The target, a barstar (barnase inhibitor) domain-containing protein from a Bacteroidales bacterium, poses a problem of mixed chemistry. At the site in question, hydrophobic side chains lie beside charged and polar ones, so a binder must cover greasy surface without stranding groups that need hydrogen bonds.

Target sequence: MIFEIRREILGCELQNYDKRKTRFVFIGPDLTDKHSLLKIISDELGFPDYFGFNWDALDECLRDLHWLTENYVVFVINEKNRILSKEPIGQKNVFFSCLNDASDFWDNINDALESRALLSDLVFDVYYVED

Starting nanobody: QVQLQESGGGLVQPGGSLRLSCAASGRLSSRYTMSWFRQAPGKEREFVATALLEFDYQFYADSVQGRFTVSRDNAKNTVYLQMNSLKPEDTAVYYCAITLMDNRGRYTYYWGQGTQVTVSS

Predicted structure:
């Protein structure tokens, strides 16, 4: 699910997660270029060796996540307007589309099933931290 | 029922340092944050810094990034603000704030009375 939240409130929300079952990915304005951003995400989420360090590869991996044992993936986006500052202006919008699309995918993964079992219980939450 | 006591403000020359502290007492939930805000004369109160509980992550306002460091002592329910390389623009009343989340997920803010920081040559 997608959330917008103030910096002074965020800590209360994050304390609701079981840290043993959750992967947290903190993205801030220190991540100025595409490769560094994708490297951090790949490392934190344990992406496969075939990860191609591009937006299509990110989209694919974020919709997969089958290698994770955790139930929760939580992105915290600090200062969203200032990340990827060394990249062309449109690149951060592509990144946010990847995150928003992944959250939507996981929120709806079980909706289309006449299922005896869930396809997944993974939760993909994104917190955009506002001023 | 939460009480905040701020200390460490004062007069300092440009380039100097101060350390603010804020001790919280009273009934605290397991889900709270402690933050620093400031208000200069004739301006709105602005966020300065916070440290996330149980995470090695801190948020800073752009104007203080790299100069201020926020930290906490959970055993004493105390948050600190180390202010280095102080500028006249840092002159303000500094407020400690606690944000609590109740059982219904509602947020309550508690404010200290503030401590004056004056940076002047």
């Amino acid at each position: 699910m997608i959330f917008e939240i103030r910096r002074e409130i965020l800590g209360c929300e994050l304390q609701n997660y079981d840290k043993r079952k959750t992967r947290f990915v903190f993205i801030g304005p220190d991540l100025t270029d595409k490769h560094s951003l994708l490297k951090i995400i790949s490392d934190e989420l344990g992406f496969p060796d075939y990860f191609g360090f591009n937006w299509d590869a990110l989209d694919e991996c974020l919709r997969d996540l089958h290698w994770l044992t955790e139930n929760y993936v939580v992105f915290v986006i600090n200062e969203k307007n200032r990340i990827l500052s060394k990249e062309p202006i449109g690149q951060k919008n592509v990144f946010f589309s990847c995150l928003n699309d992944a959250s939507d995918f996981w929120d709806n993964i079980n909706d289309a099933l006449e299922s005896r079992a869930l396809l997944s219980d993974l939760v993909f939450d994104v917190y955009y931290v506002e001023d | 029922q939460v009480q905040l006591q701020e200390s460490g403000g004062g007069l300092v020359q440009p380039g100097g340092s101060l350390r603010l502290s804020c001790a919280a007492s009273g009934r605290l939930s397991s889900r709270y944050t402690m933050s620093w805000f400031r208000q200069a004369p004739g301006k709105e109160r602005e966020f300065v810094a916070t440290a996330l509980l149980e995470f090695d992550y801190q948020f800073y306002a752009d104007s203080v990034q790299g100069r201020f460091t926020v930290s906490r002592d959970n055993a004493k329910n105390t948050v600190y603000l180390q202010m280095n390389s102080l500028k006249p623009e840092d002159t303000a009343v500094y407020y400690c704030a606690i944000t609590l989340m109740d059982n219904r997920g509602r947020y309550t803010y508690y404010w200290g009375q503030g401590t004056q920081v004056t940076v002047s040559s």

All structures and binding outcomes here come from computation, not measurement. Numbering is sequential along each chain rather than following an antibody scheme. Mutations are always in the nanobody, and each design is compared with the working design, the best so far.

## Design 1: positions 54 and 59

What happens with E to Y at position 54 and F to Q at position 59, both in CDR2?

Prediction: The effect is strongly negative, and no reliable complex emerges. E54 had a backbone hydrogen bond to target K19, while F59 lay against target R7, L10, N78 and V129. Losing that ring may be costly, but either mutation could be responsible.

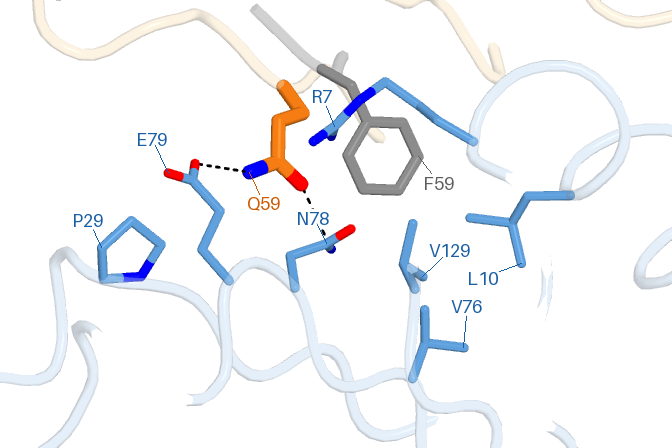
F to Q at position 59 near target R7, L10, N78 and V129, with the old side chain gray, the new one orange and target residues blue. In every panel, a dashed line is a polar contact in that particular model; the text counts only contacts that most of the models share.

## Design 2: positions 33 and 52

How does the nanobody respond to T to Y at position 33, in CDR1, plus L to Y at position 52, in CDR2?

Prediction: A large negative effect follows, with no dependable binding arrangement. T33 hydrogen-bonded to the backbone of target E8 and touched G11; L52 rested on target L10 and F26. Two bulky rings may overcrowd these close approaches.

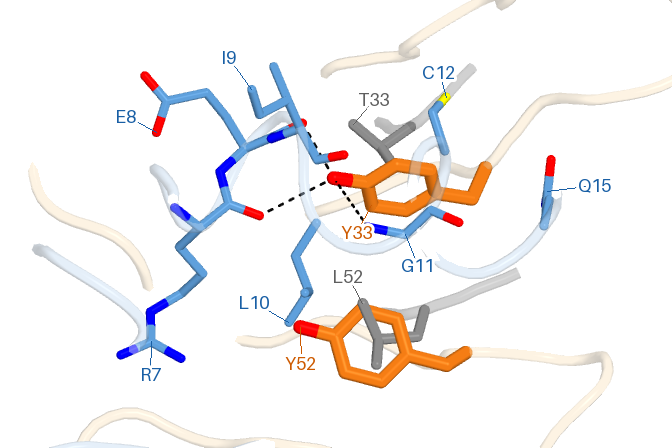
T to Y at position 33 and L to Y at position 52, near target E8, L10 and G11.

## Design 3: position 55

What does F to M at position 55, in CDR2, do?

Prediction: The effect is negative. Methionine reaches the same target residues, L14, F24 and F26, but a flexible chain probably fits this aromatic patch less well than a flat ring. The nanobody's T33 also shifts its hydrogen bond from the target backbone at E8 to C12.

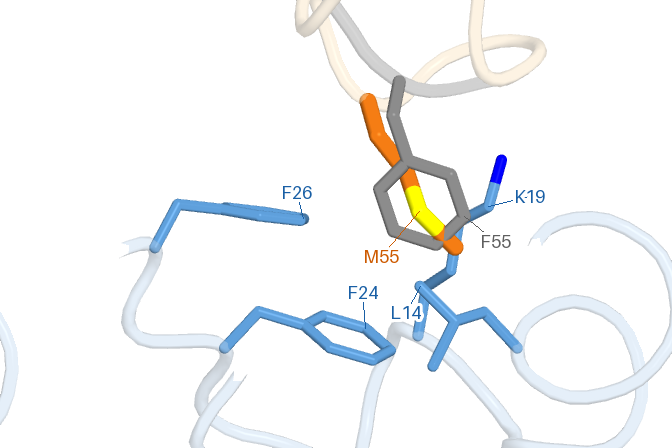
F to M at position 55, near target L14, F24 and F26.

## Design 4: position 52

What about L to Y at position 52 alone?

Prediction: The effect is strongly negative, again without a trustworthy complex. This mutation is therefore enough to disrupt the model. The space beside target L10 and F26 seems to suit leucine better than a larger ring with a polar tip.

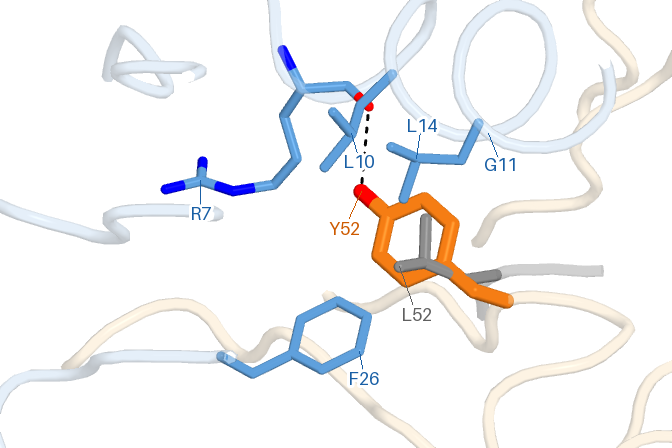
L to Y at position 52, near target L10 and F26.

## Design 5: positions 35 and 109

What follows from S to R at position 35, in CDR1, and Y to H at position 109, in CDR3?

Prediction: The pair has a large negative effect. S35 only grazed target E8; arginine presses against it without forming a salt bridge. H109 still touches E8 but lacks tyrosine's hydrogen bond. Despite new contacts elsewhere, the nanobody's F37 leaves E8, and its F59 leaves target L10 and V129. Crowding and the missing bond could both contribute.

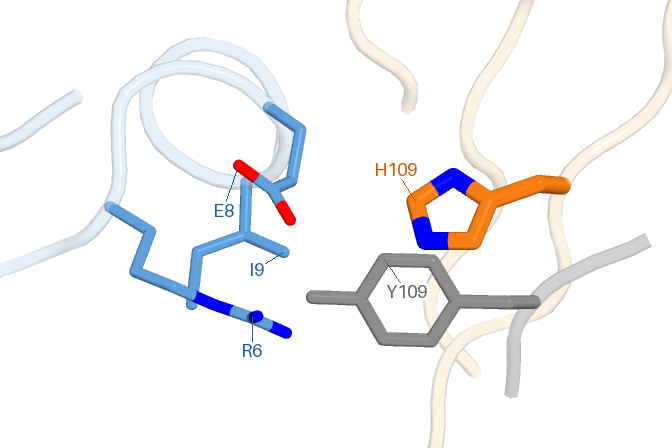
Y to H at position 109, near target R6, E8 and I9.

## Design 6: position 107

How does Y to W at position 107, in CDR3, fare?

Prediction: It comes out negative. Tryptophan keeps tyrosine's contact with target I9 and E13 but loses the hydrogen bond to E13. A bigger ring apparently cannot replace a well-placed hydroxyl.

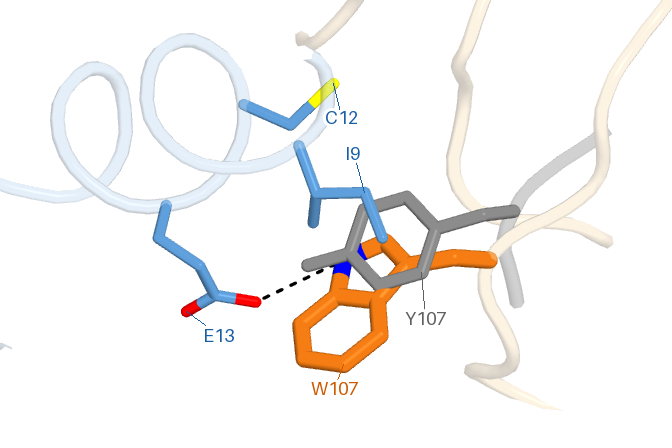
Y to W at position 107, near target I9, C12 and E13.

## Design 7: positions 32 and 33

What results from Y to R at position 32 and T to M at position 33, both in CDR1?

Prediction: The effect is strongly negative, leaving the nanobody's placement uncertain. Y32 had a backbone hydrogen bond to target Q15, and T33 bonded to the backbone of target E8. Like tyrosine earlier, methionine may be too large for position 33, though neither is tested alone.

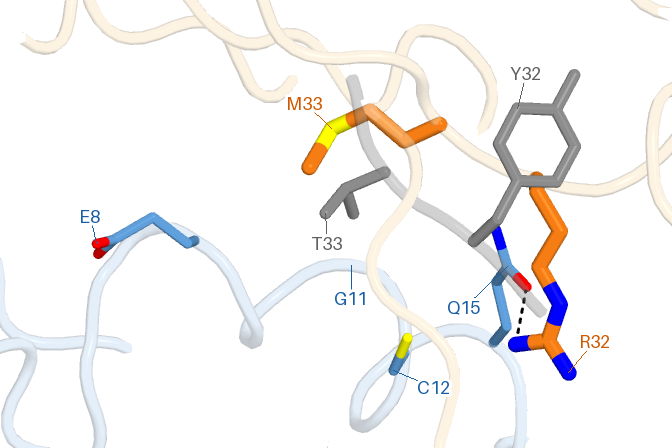
Y to R at position 32 and T to M at position 33, near target E8, G11 and Q15.

## Design 8: position 59

What is the effect of F to D at position 59?

Prediction: It is negative. Aspartate gains a salt bridge to target R7 and a hydrogen bond to N78, but gives up the ring's contact with L10 and V129 and sits near the like-charged target E79. The new polar bonds seem not to repay the lost hydrophobic cover and possible repulsion.

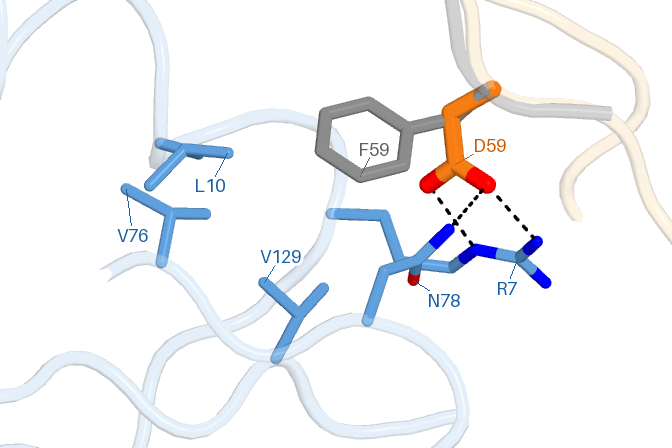
F to D at position 59, near target R7, L10, N78 and V129.

## Design 9: positions 30 and 99

What comes of S to E at position 30, in CDR1, with T to W at position 99, in CDR3?

Prediction: A strongly negative effect appears, and the complex cannot be modelled with confidence. S30 merely brushed target Q15, whereas T99 touched target I9 and bonded to the E8 backbone. Tryptophan may not fit there, but the glutamate cannot be ruled out.

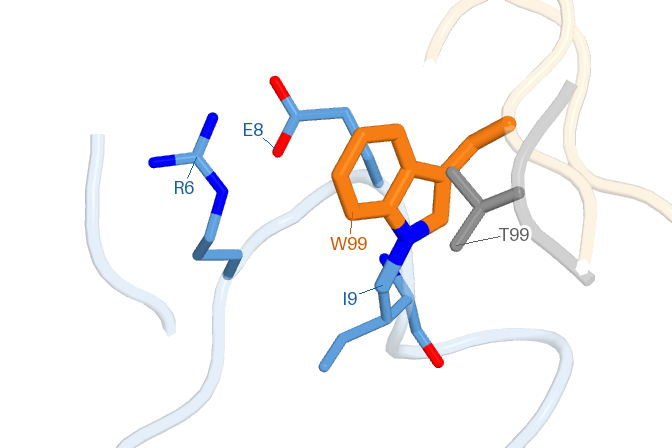
T to W at position 99, near target R6, E8 and I9.

## Design 10: positions 35 and 53

How does S to K at position 35 combine with L to S at position 53, in CDR2?

Prediction: The effect is large and negative, with no settled binding arrangement. L53 had no consistent target contact, and S35 scarcely reached target E8. Lysine complements that residue's charge but, like arginine, may need too much room. Both appear only in double mutants, so this remains tentative.

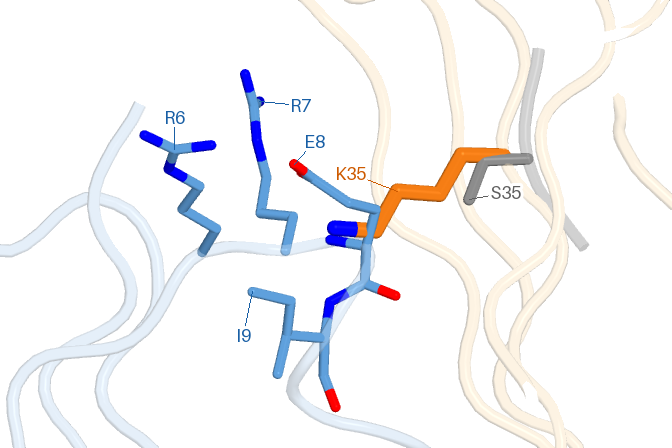
S to K at position 35, laid onto the earlier design's pose, near target R7, E8 and I9.

## Design 11: position 107

What happens with Y to F at position 107?

Prediction: The effect is strongly negative. Phenylalanine touches target I9 and C12 but loses both the packing and the hydrogen bond with E13, and the nanobody's L52 leaves target F26. Together with the tryptophan result, this suggests that the hydroxyl's bond to E13 matters.

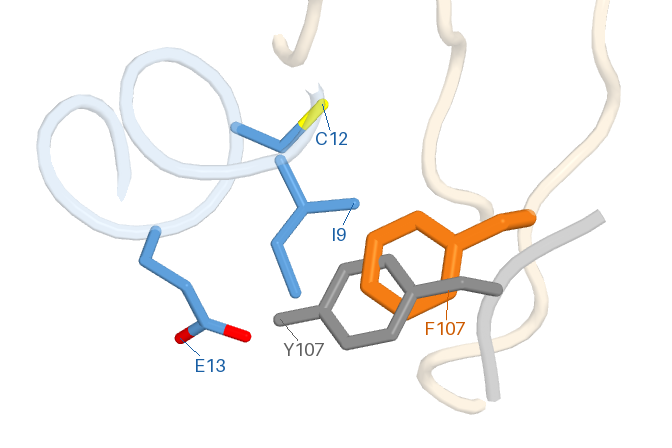
Y to F at position 107, near target I9, C12 and E13.

## Design 12: position 101

What does M to Q at position 101, in CDR3, bring?

Prediction: The effect is positive. Glutamine keeps methionine's contact with target C12 and adds hydrogen bonds to E13 and N16. An amide of similar length probably suits this polar stretch of helix better, although the nanobody's E54 loses its backbone hydrogen bond to target K19. Q101 enters the working design.

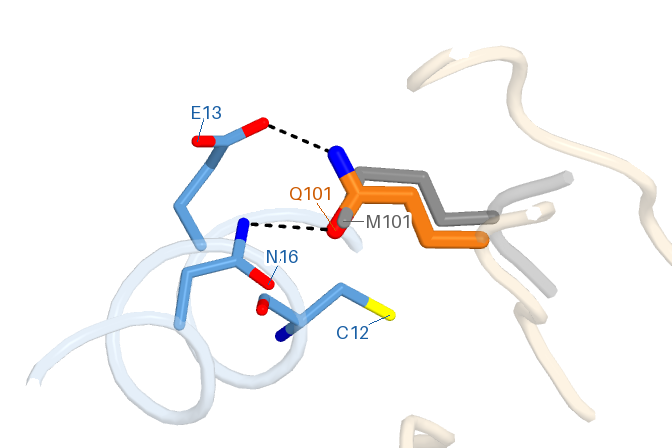
M to Q at position 101, near target C12, E13 and N16.

## Design 13: positions 35 and 54

What about S to G at position 35 with E to Q at position 54?

Prediction: Together they have a negative effect. In the working design, E54 forms a salt bridge with target K19; glutamine trades it for hydrogen bonds to target Q15 and, through backbone, K19. G35 loses serine's faint touch on target E8. The nanobody's T33 gains contacts, but its F37, Y57 and Y60 lose theirs with target E8, N78 and R7, respectively. The lost charge pair may matter, though neither mutation is isolated.

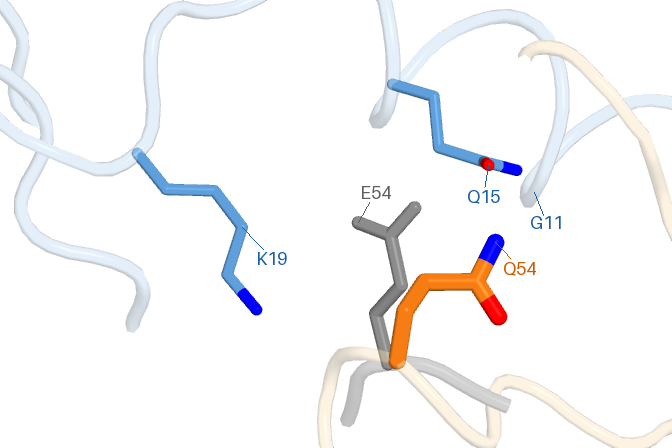
E to Q at position 54, near target G11, Q15 and K19.

## Design 14: position 99

How does T to V at position 99 fare?

Prediction: A positive effect results. Threonine bonded to the backbone of target E8 and, in the working design, touched C12; valine simply rests against E8. The nanobody's T33 gains packing on both, and its E54 regains the backbone bond to target K19. A compact nonpolar group may let this region settle more snugly. V99 is carried forward.

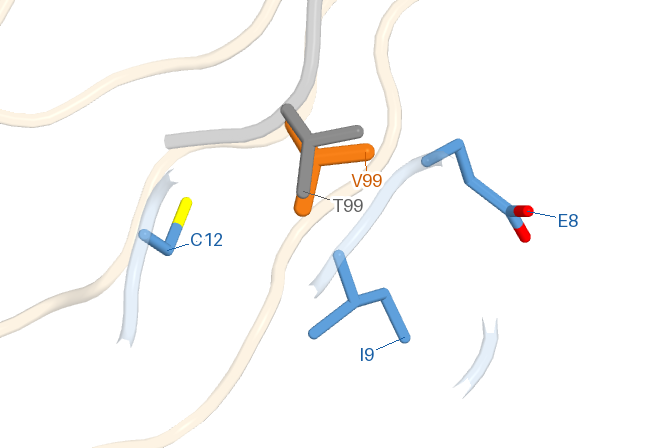
T to V at position 99, near target E8, I9 and C12.

## Design 15: positions 29 and 53

What follows from S to D at position 29, in CDR1, and L to K at position 53?

Prediction: The effect is positive. Neither original residue holds a lasting target contact; D29 still has none, and K53 only skims target Q15. The contacts do not explain the gain, and neither mutation can take sole credit. Both are kept.

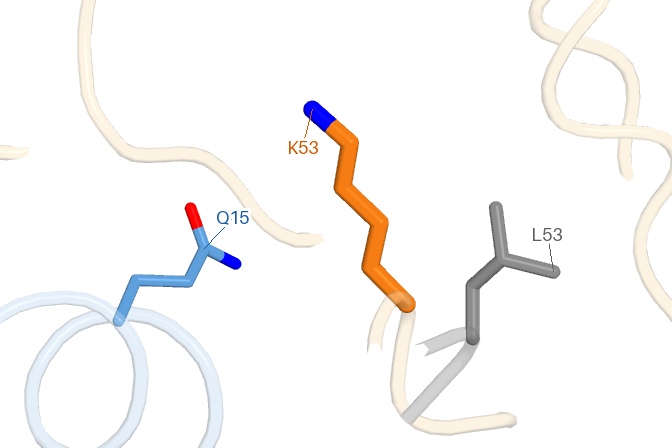
L to K at position 53, near target Q15.

## What this target wants

The best design overall is design 15, carrying D29, K53, V99 and Q101. It is predicted to bind far better than the start, with a confidently modelled interface.

Final nanobody: QVQLQESGGGLVQPGGSLRLSCAASGRLDSRYTMSWFRQAPGKEREFVATALKEFDYQFYADSVQGRFTVSRDNAKNTVYLQMNSLKPEDTAVYYCAIVLQDNRGRYTYYWGQGTQVTVSS

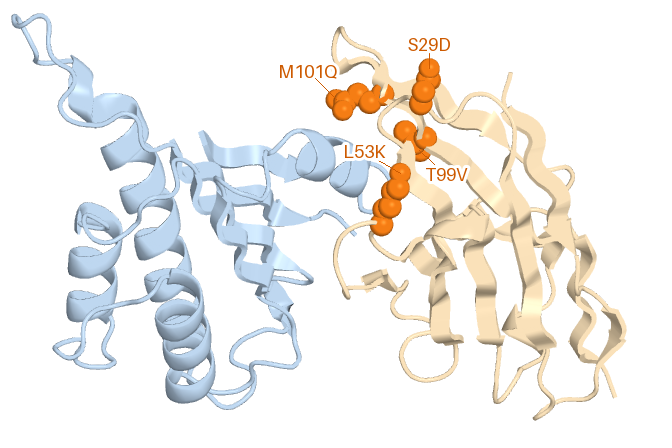
The whole final complex, with the target pale blue, the nanobody pale orange and side chains that differ from the start as orange spheres.

The predictions favor hydrophobic cover from CDR2: leucine at position 52 against target F26, phenylalanine at 55 against L14, F24 and F26, and phenylalanine at 59 across L10 and V129. Along the target's helix they favor precise hydrogen bonding, with tyrosine at 107 reaching E13 and glutamine at 101 reaching E13 and N16.

Near target E8, compact valine is preferred at position 99. Paired mutations suggest, less firmly, keeping T33, S35 and Y109 there, and E54 beside target K19.

The models argue against tyrosine at 52, replacing the rings at 55 and 59, and losing the hydroxyl at 107. Bulky residues at 33, 35 and 99 also look risky, even when their charge seems to suit the target.